Researcher: A methionine stands out on a strand of this single-stranded DNA-binding protein from Geminocystaceae, between a charged loop and a helix. I have the target and a nanobody against it, both numbered sequentially.

Target: MINSVAIAGYIGKEPDMNIYREAVKVTFSIAVNTVIKGEEKTSWIPIECWGNQASFVNNYLHSGSYVIVQGKLEQSVWETDEGEKKSRLFVYANHIESPKPKTEEKGAKKGK

Starting nanobody: EVQLVESGGGLVQAGGSLRLSCVASGIDVELNPIAWYRQPPGNERDWVATIAGRHIKYADSVKGRFTVSRDNAKNTLYLQMNSLEPEDTATYYCWDTLSKIWGQGTLVTVSS

Modelled complex:
Amino acid sequence: MINSVAIAGYIGKEPDMNIYREAVKVTFSIAVNTVIKGEEKTSWIPIECWGNQASFVNNYLHSGSYVIVQGKLEQSVWETDEGEKKSRLFVYANHIESPKPKTEEKGAKKGK
Amino acid sequence: EVQLVESGGGLVQAGGSLRLSCVASGIDVELNPIAWYRQPPGNERDWVATIAGRHIKYADSVKGRFTVSRDNAKNTLYLQMNSLEPEDTATYYCWDTLSKIWGQGTLVTVSS
């Protein structure tokens, strides 16, 4: 069954590390900018990564970092306290890279 | 090839303090999320704390009394235990969350 996602964008808020007894997870959203009908639109794509990828994000990336994410589309499902079922799509990251944009490469500047 | 070696355990009076060390080889304590666990006599291992980059999470039972730190130059993780209570008596282990390798443990005994 084919399920593959490749997207690039800028990390929004600081990545959120969640420490579990047996694993670590990092979550964040990326801003993916497109032009639709001559107007710029931003899509916020939630990303989840575990283990080595989570450690990489936690150690080296922050709000504003540029990333390329390869992974698969997944769905989380839960119920509210009122019993309402909710769902959210996110990208389960298999691989995360943070190449330096051309401008930032020369300066080694924070803020990627 | 990953090894974790705990030390610093011993006998201490209630209210006292001890500092445990976990010396790592084959991994980098700065990069790998590493946890402290403890096993009280006759009981199962319980999670104590995990350090992942600049993030540290503690079990509720030790919050405010135990502090995790590390010395990257020595590739060593520390567990500072203050205000020790008899129920803190256990063998203390460090555990690399990525390789899933355990140390051999160091015994802490807290007397009344």

Modeller: That is the target's Met17. The loop carries Arg21 and Glu22, and the helix Asn58 and Asn59. Every structure and binding outcome here is a prediction from a modelled interface, not a measurement. Each variant is compared with its parent, the best design so far.

Researcher: What does L31W+A52P+L98A do? Leu31 in CDR1 and Ala52 in CDR2 make backbone hydrogen bonds to target Asn59 and Asn58, respectively. Ala52 also touches Met17, and Leu98 in CDR3 meets target Gly51.

Modeller: It scores below the parent, with no reliable pose. Proline may distort CDR2, but the three swaps cannot be separated.

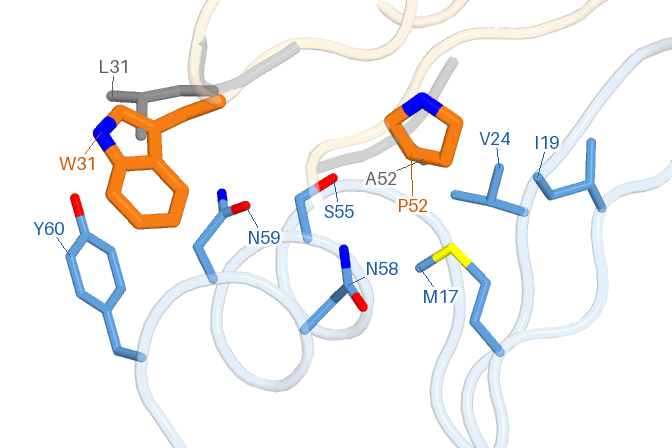
L31W and A52P overlaid on the parent's pose near Met17, Asn58 and Asn59, with old side chains gray, new ones orange and target residues blue. In every panel, a dashed line is a polar contact in that particular model; the discussion ignores those that don't recur across predictions.

Researcher: And L31Y+T50P+A52V? Two positions recur, while Thr50 in CDR2 rests against target Ile19.

Modeller: Predicted binding is reduced, and the placement is uncertain. Proline removes a backbone hydrogen-bond donor, which could unsettle the nanobody's strand.

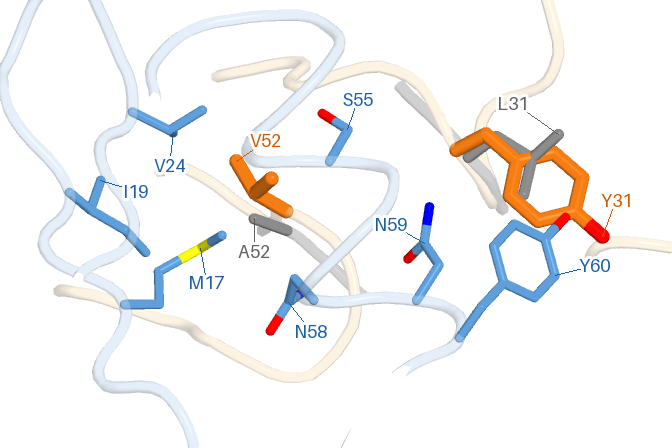
A52V and L31Y overlaid on the parent's pose near target Met17, Ile19 and Asn59.

Researcher: Lys57 in CDR2 lies along target Ile19 and hydrogen-bonds to its backbone. What about K57H?

Modeller: That is predicted to be deleterious. No clear pose emerges; histidine probably lacks lysine's reach.

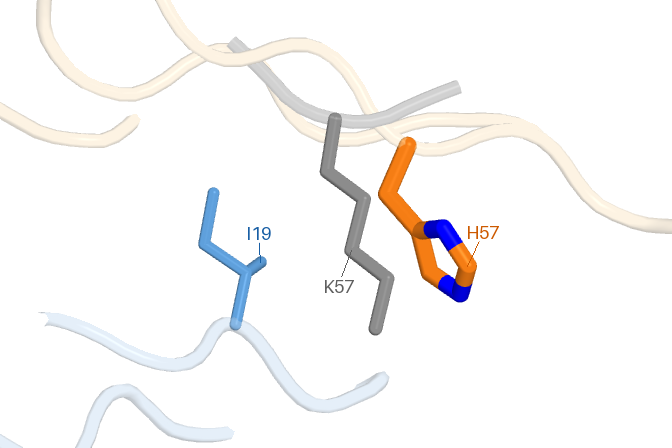
K57H beside target Ile19.

Researcher: Consider G53T+R54K+T97R. In CDR2, Gly53 grazes target Asn58 and Asn59, and Arg54 forms a salt bridge with Glu14. Thr97 in CDR3 brushes target Glu22.

Modeller: The variant scores below the parent. Although lysine keeps the charge and arginine might suit Glu22, no dependable pose exists to explain the result.

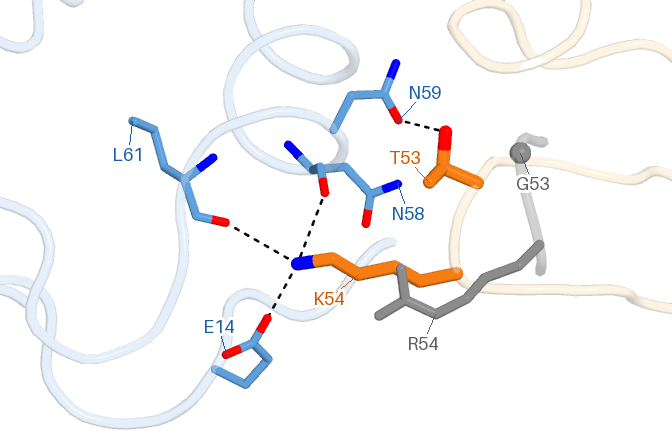
R54K and G53T near target Glu14, Asn58 and Asn59.

Researcher: How about L31F+R54I, at the residues bonded to target Asn59 and Glu14?

Modeller: Predicted binding is improved, making this the parent. Phe31 lies against target Ser55, Phe56, Asn59 and Tyr60, its backbone bonding to Ser55, and Leu98 picks up target Asn52. Ile54 has no consistent partner. Aromatic packing plausibly outweighs the lost salt bridge, though neither swap appears alone.

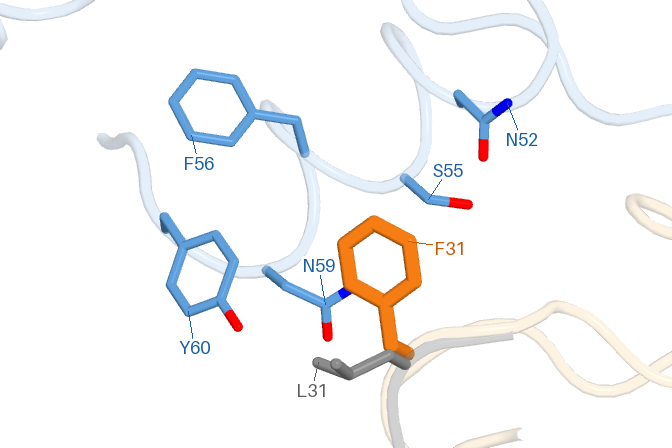
L31F with target Ser55, Phe56, Asn59 and Tyr60.

Researcher: His55 in CDR2 leans on target Met17. What happens with H55S?

Modeller: It scores far below the parent, without a trustworthy pose. Serine presumably covers too little of the methionine in this arrangement.

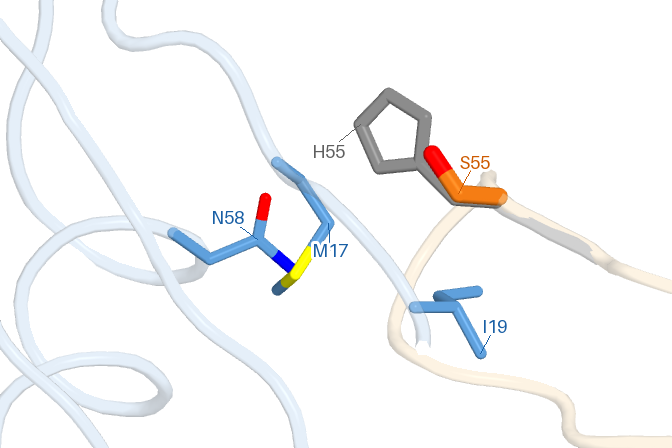
H55S overlaid on the parent's pose near target Met17, Ile19 and Asn58.

Researcher: What about T97Y, where threonine only skims target Glu22?

Modeller: This is predicted to be beneficial, and it joins the parent. Tyr97 hydrogen-bonds to the backbone of target Tyr20 and Arg21 and spreads across Arg21, Glu22, Ala23 and Val24. Framework Tyr37 and Arg45 gain contacts with Arg21, while Ala52 leaves Met17 and bonds to Asn58. A large ring with a polar tip seems well matched to the loop's exposed backbone.

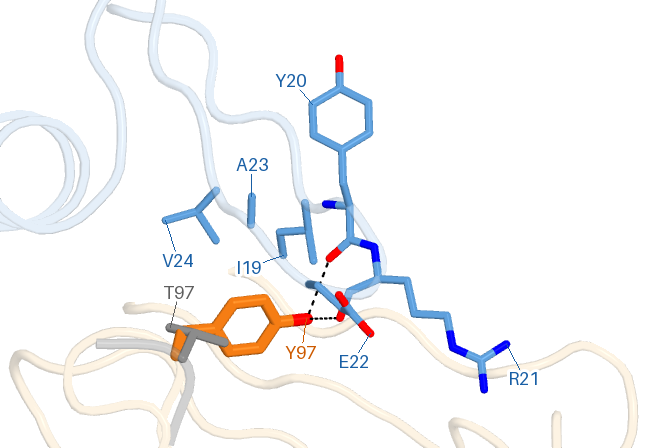
T97Y with target residues Ile19 through Val24.

Researcher: How does H55S fare in this parent, where His55 touches target Met17 and also hydrogen-bonds to Asn58?

Modeller: Predicted binding is sharply reduced, and the pose is unresolved. Serine is probably too short to serve both contacts.

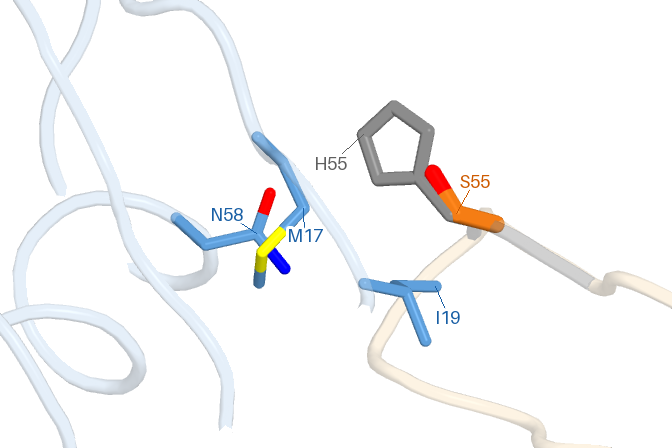
H55S overlaid on the parent's pose beside target Met17 and Asn58.

Researcher: And G53R, at the glycine just within reach of target Asn58 and Asn59?

Modeller: The swap is predicted to be deleterious. Arg53 and Phe31 both settle against target Asn59, but Phe31 loses target Ser55, Phe56 and Tyr60. That looks like a poor trade.

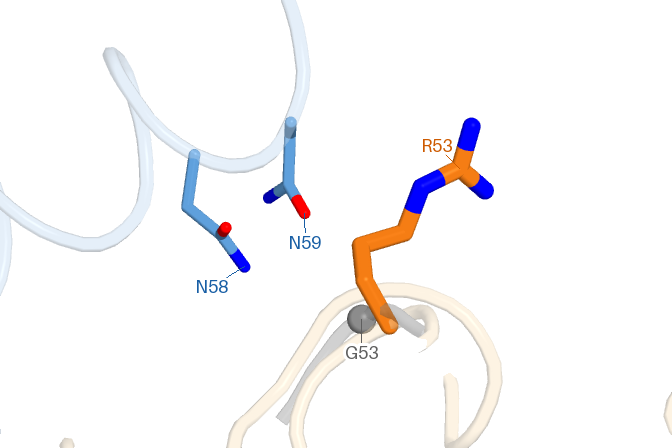
G53R beside target Asn58 and Asn59.

Researcher: Pro33 in CDR1 sits against target Val24. What of P33F+H55S, which also replaces the histidine at Met17 and Asn58?

Modeller: The pair scores far below the parent and cannot be placed reliably. H55S alone does likewise, so this says little about phenylalanine.

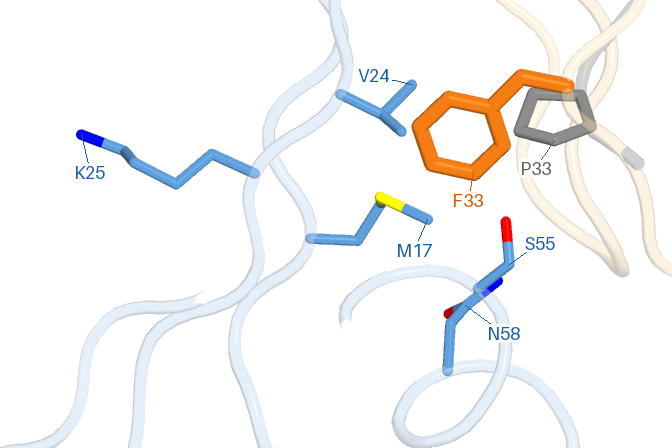
P33F overlaid on the parent's pose near target Met17, Val24 and Asn58.

Researcher: Take E30R+H55S+Y97M. Glu30 in CDR1 grazes target Asn59, His55 holds Met17 and Asn58, and Tyr97 covers the loop.

Modeller: Predicted binding is greatly reduced, with no settled pose. Methionine lacks tyrosine's hydroxyl, though H55S could account for the drop by itself.

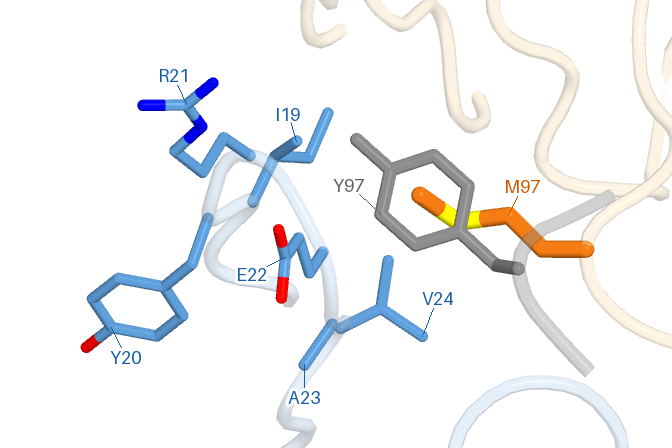
Y97M beside target Tyr20, Arg21, Glu22 and Val24.

Researcher: What about T50I, where threonine meets target Ile19?

Modeller: It is predicted to be strongly deleterious. A hydrophobic partner sounds suitable, but the extra bulk may not fit, or the hydroxyl may matter. The pose is too uncertain to tell.

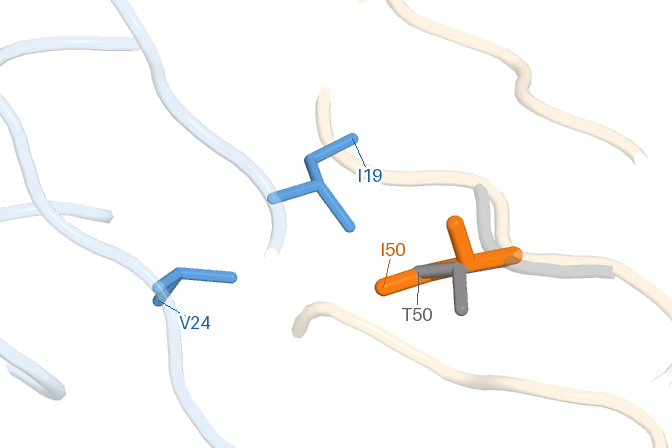
T50I overlaid on the parent's pose near target Ile19 and Val24.

Researcher: And G53R+H55S, changing the glycine near target Asn58 and Asn59 and the histidine on Met17 and Asn58?

Modeller: Together they score far below the parent, again without a convincing pose. Arginine does not appear to make up for the histidine here.

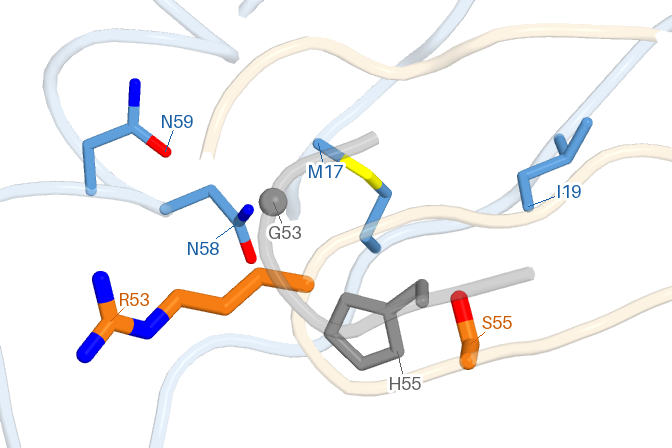
H55S and G53R near target Met17, Asn58 and Asn59.

Researcher: How does E30G+G53N+W95K do? Glu30 and Gly53 lightly touch the target helix, and Trp95 in CDR3 presses against Glu22.

Modeller: Predicted binding is reduced. Gly30 still grazes target Asn59, and Asn53 touches it while bonding to the Asn58 backbone. Lys95 finds no lasting partner, however, and the nanobody's Tyr37, Arg45 and Lys100 lose contacts with Arg21 or Glu22. Loosening at the loop may outweigh the gain at the helix.

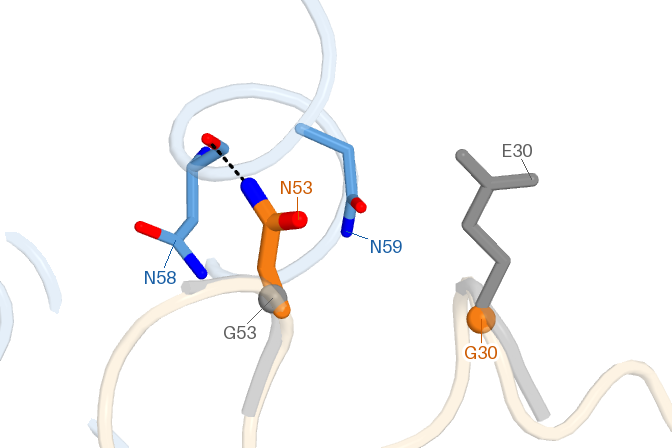
G53N and E30G near target Asn58 and Asn59.

Researcher: Consider F31H+Y97K. Phe31 contacts target Ser55, Phe56 and Tyr60, with a backbone bond to Asn59, and Tyr97 spans Tyr20 to Val24.

Modeller: This one scores far below the parent and has no clear placement. Both swaps give up a broad hydrophobic ring, so either could be responsible.

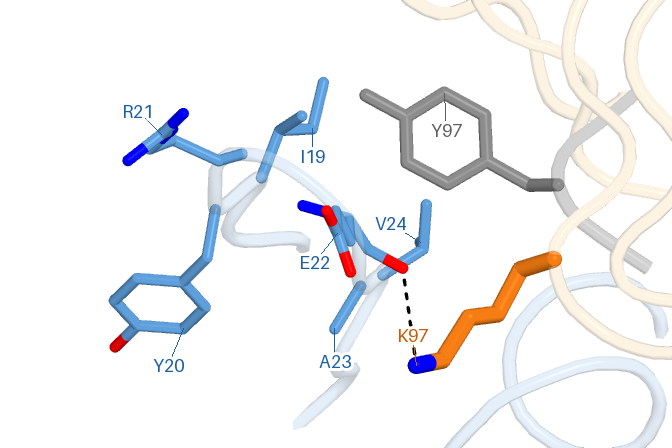
Y97K beside target Tyr20, Arg21, Glu22 and Val24.

Researcher: What about A52Q+H55V? Ala52 now touches target Ile19, His55 touches Met17, and both hydrogen-bond to Asn58.

Modeller: The combination is predicted to be highly deleterious, leaving the pose in doubt. Glutamine may crowd the interface, and valine's side chain cannot hydrogen-bond.

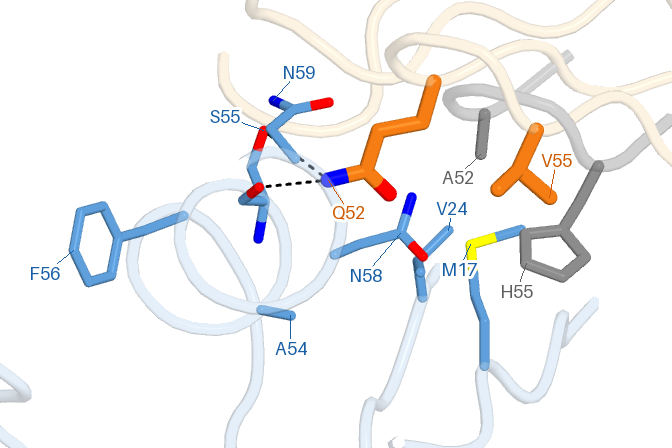
A52Q and H55V overlaid near target Met17, Val24 and Asn58.

Researcher: And A52N+Y97M, replacing the alanine at target Ile19 and Asn58 and the tyrosine on the loop?

Modeller: Predicted binding is much reduced, with no reliable pose. Crowding at position 52 and loss of the ring are both plausible causes.

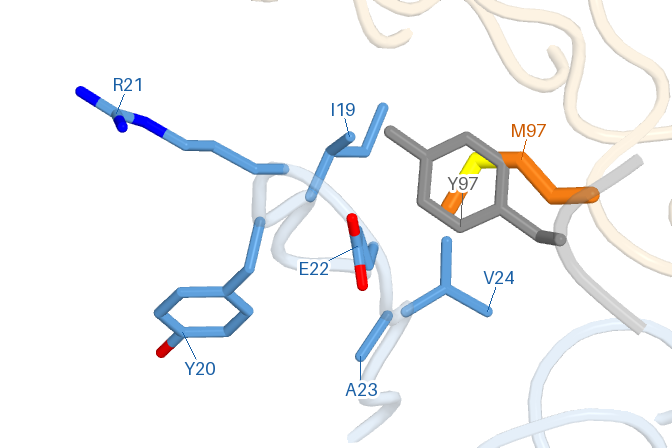
Y97M with target residues Ile19 through Val24.

Researcher: What does P33F+G53R+H55S do? Pro33 touches target Val24, Gly53 skims Asn58 and Asn59, and His55 engages Met17 and Asn58.

Modeller: It scores above the parent and replaces it. The pose shifts, and Phe33 nestles among target Met17, Val24, Val26, Ala54, Ser55 and Asn58. Arg53 rests on Asn58 and Asn59 and hydrogen-bonds to the backbone of Asn58 and Leu61, while the nanobody's Ser55 hardly reaches Met17. Phe31 trades target Ser55, Phe56 and Tyr60 for packing against Asn59, and framework Tyr37 and Trp47 gain Glu22 and Ile19, respectively.

The swaps seem interdependent, since G53R and H55S score below the same parent singly and together, as does P33F+H55S. Perhaps phenylalanine takes over covering Met17 while arginine secures the new pose. Whether serine helps or is merely tolerated remains open.

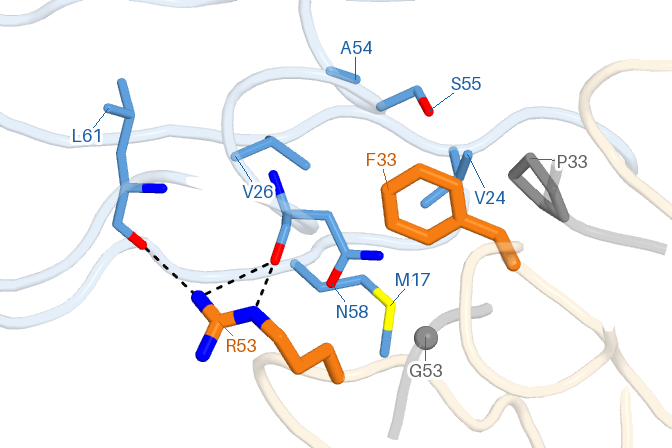
P33F and G53R with target Met17, Val24, Val26, Asn58 and Leu61.

Researcher: Which design is best overall?

Modeller: That one, carrying L31F+P33F+G53R+R54I+H55S+T97Y. It scores far above the start, with moderate confidence in the predicted interface.

Best design: EVQLVESGGGLVQAGGSLRLSCVASGIDVEFNFIAWYRQPPGNERDWVATIARISIKYADSVKGRFTVSRDNAKNTLYLQMNSLEPEDTATYYCWDYLSKIWGQGTLVTVSS

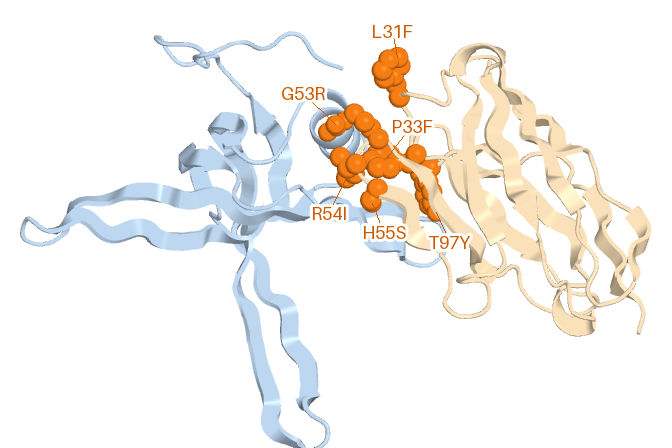
The whole final complex, with the target pale blue, the nanobody pale orange and side chains that differ from the start as orange spheres.

Researcher: So what does this target want from a binder?

Modeller: The predictions favor covering the hydrophobic patch at target Met17, Val24 and Val26 with an aromatic ring, here Phe33, with small Thr50 and Ala52 alongside. At the target helix they favor Phe31 on Asn59 and, together with Phe33 and the nanobody's Ser55, a long hydrogen-bond donor in Arg53. In that pose, hydrophobic Ile54 reaches target Pro15 and Val26, while long, positive Lys57 forms a salt bridge with Asp16. Around the target's Arg21 and Glu22, they favor the aromatics Tyr37, Trp95 and Tyr97.

They disfavor isoleucine at binder position 50, histidine at 57, and arginine at 53 or serine at 55 without the accompanying swaps. Enlarging Ala52, putting proline in CDR2 and replacing Trp95 or Tyr97 also look best avoided, though that evidence comes only from combined swaps.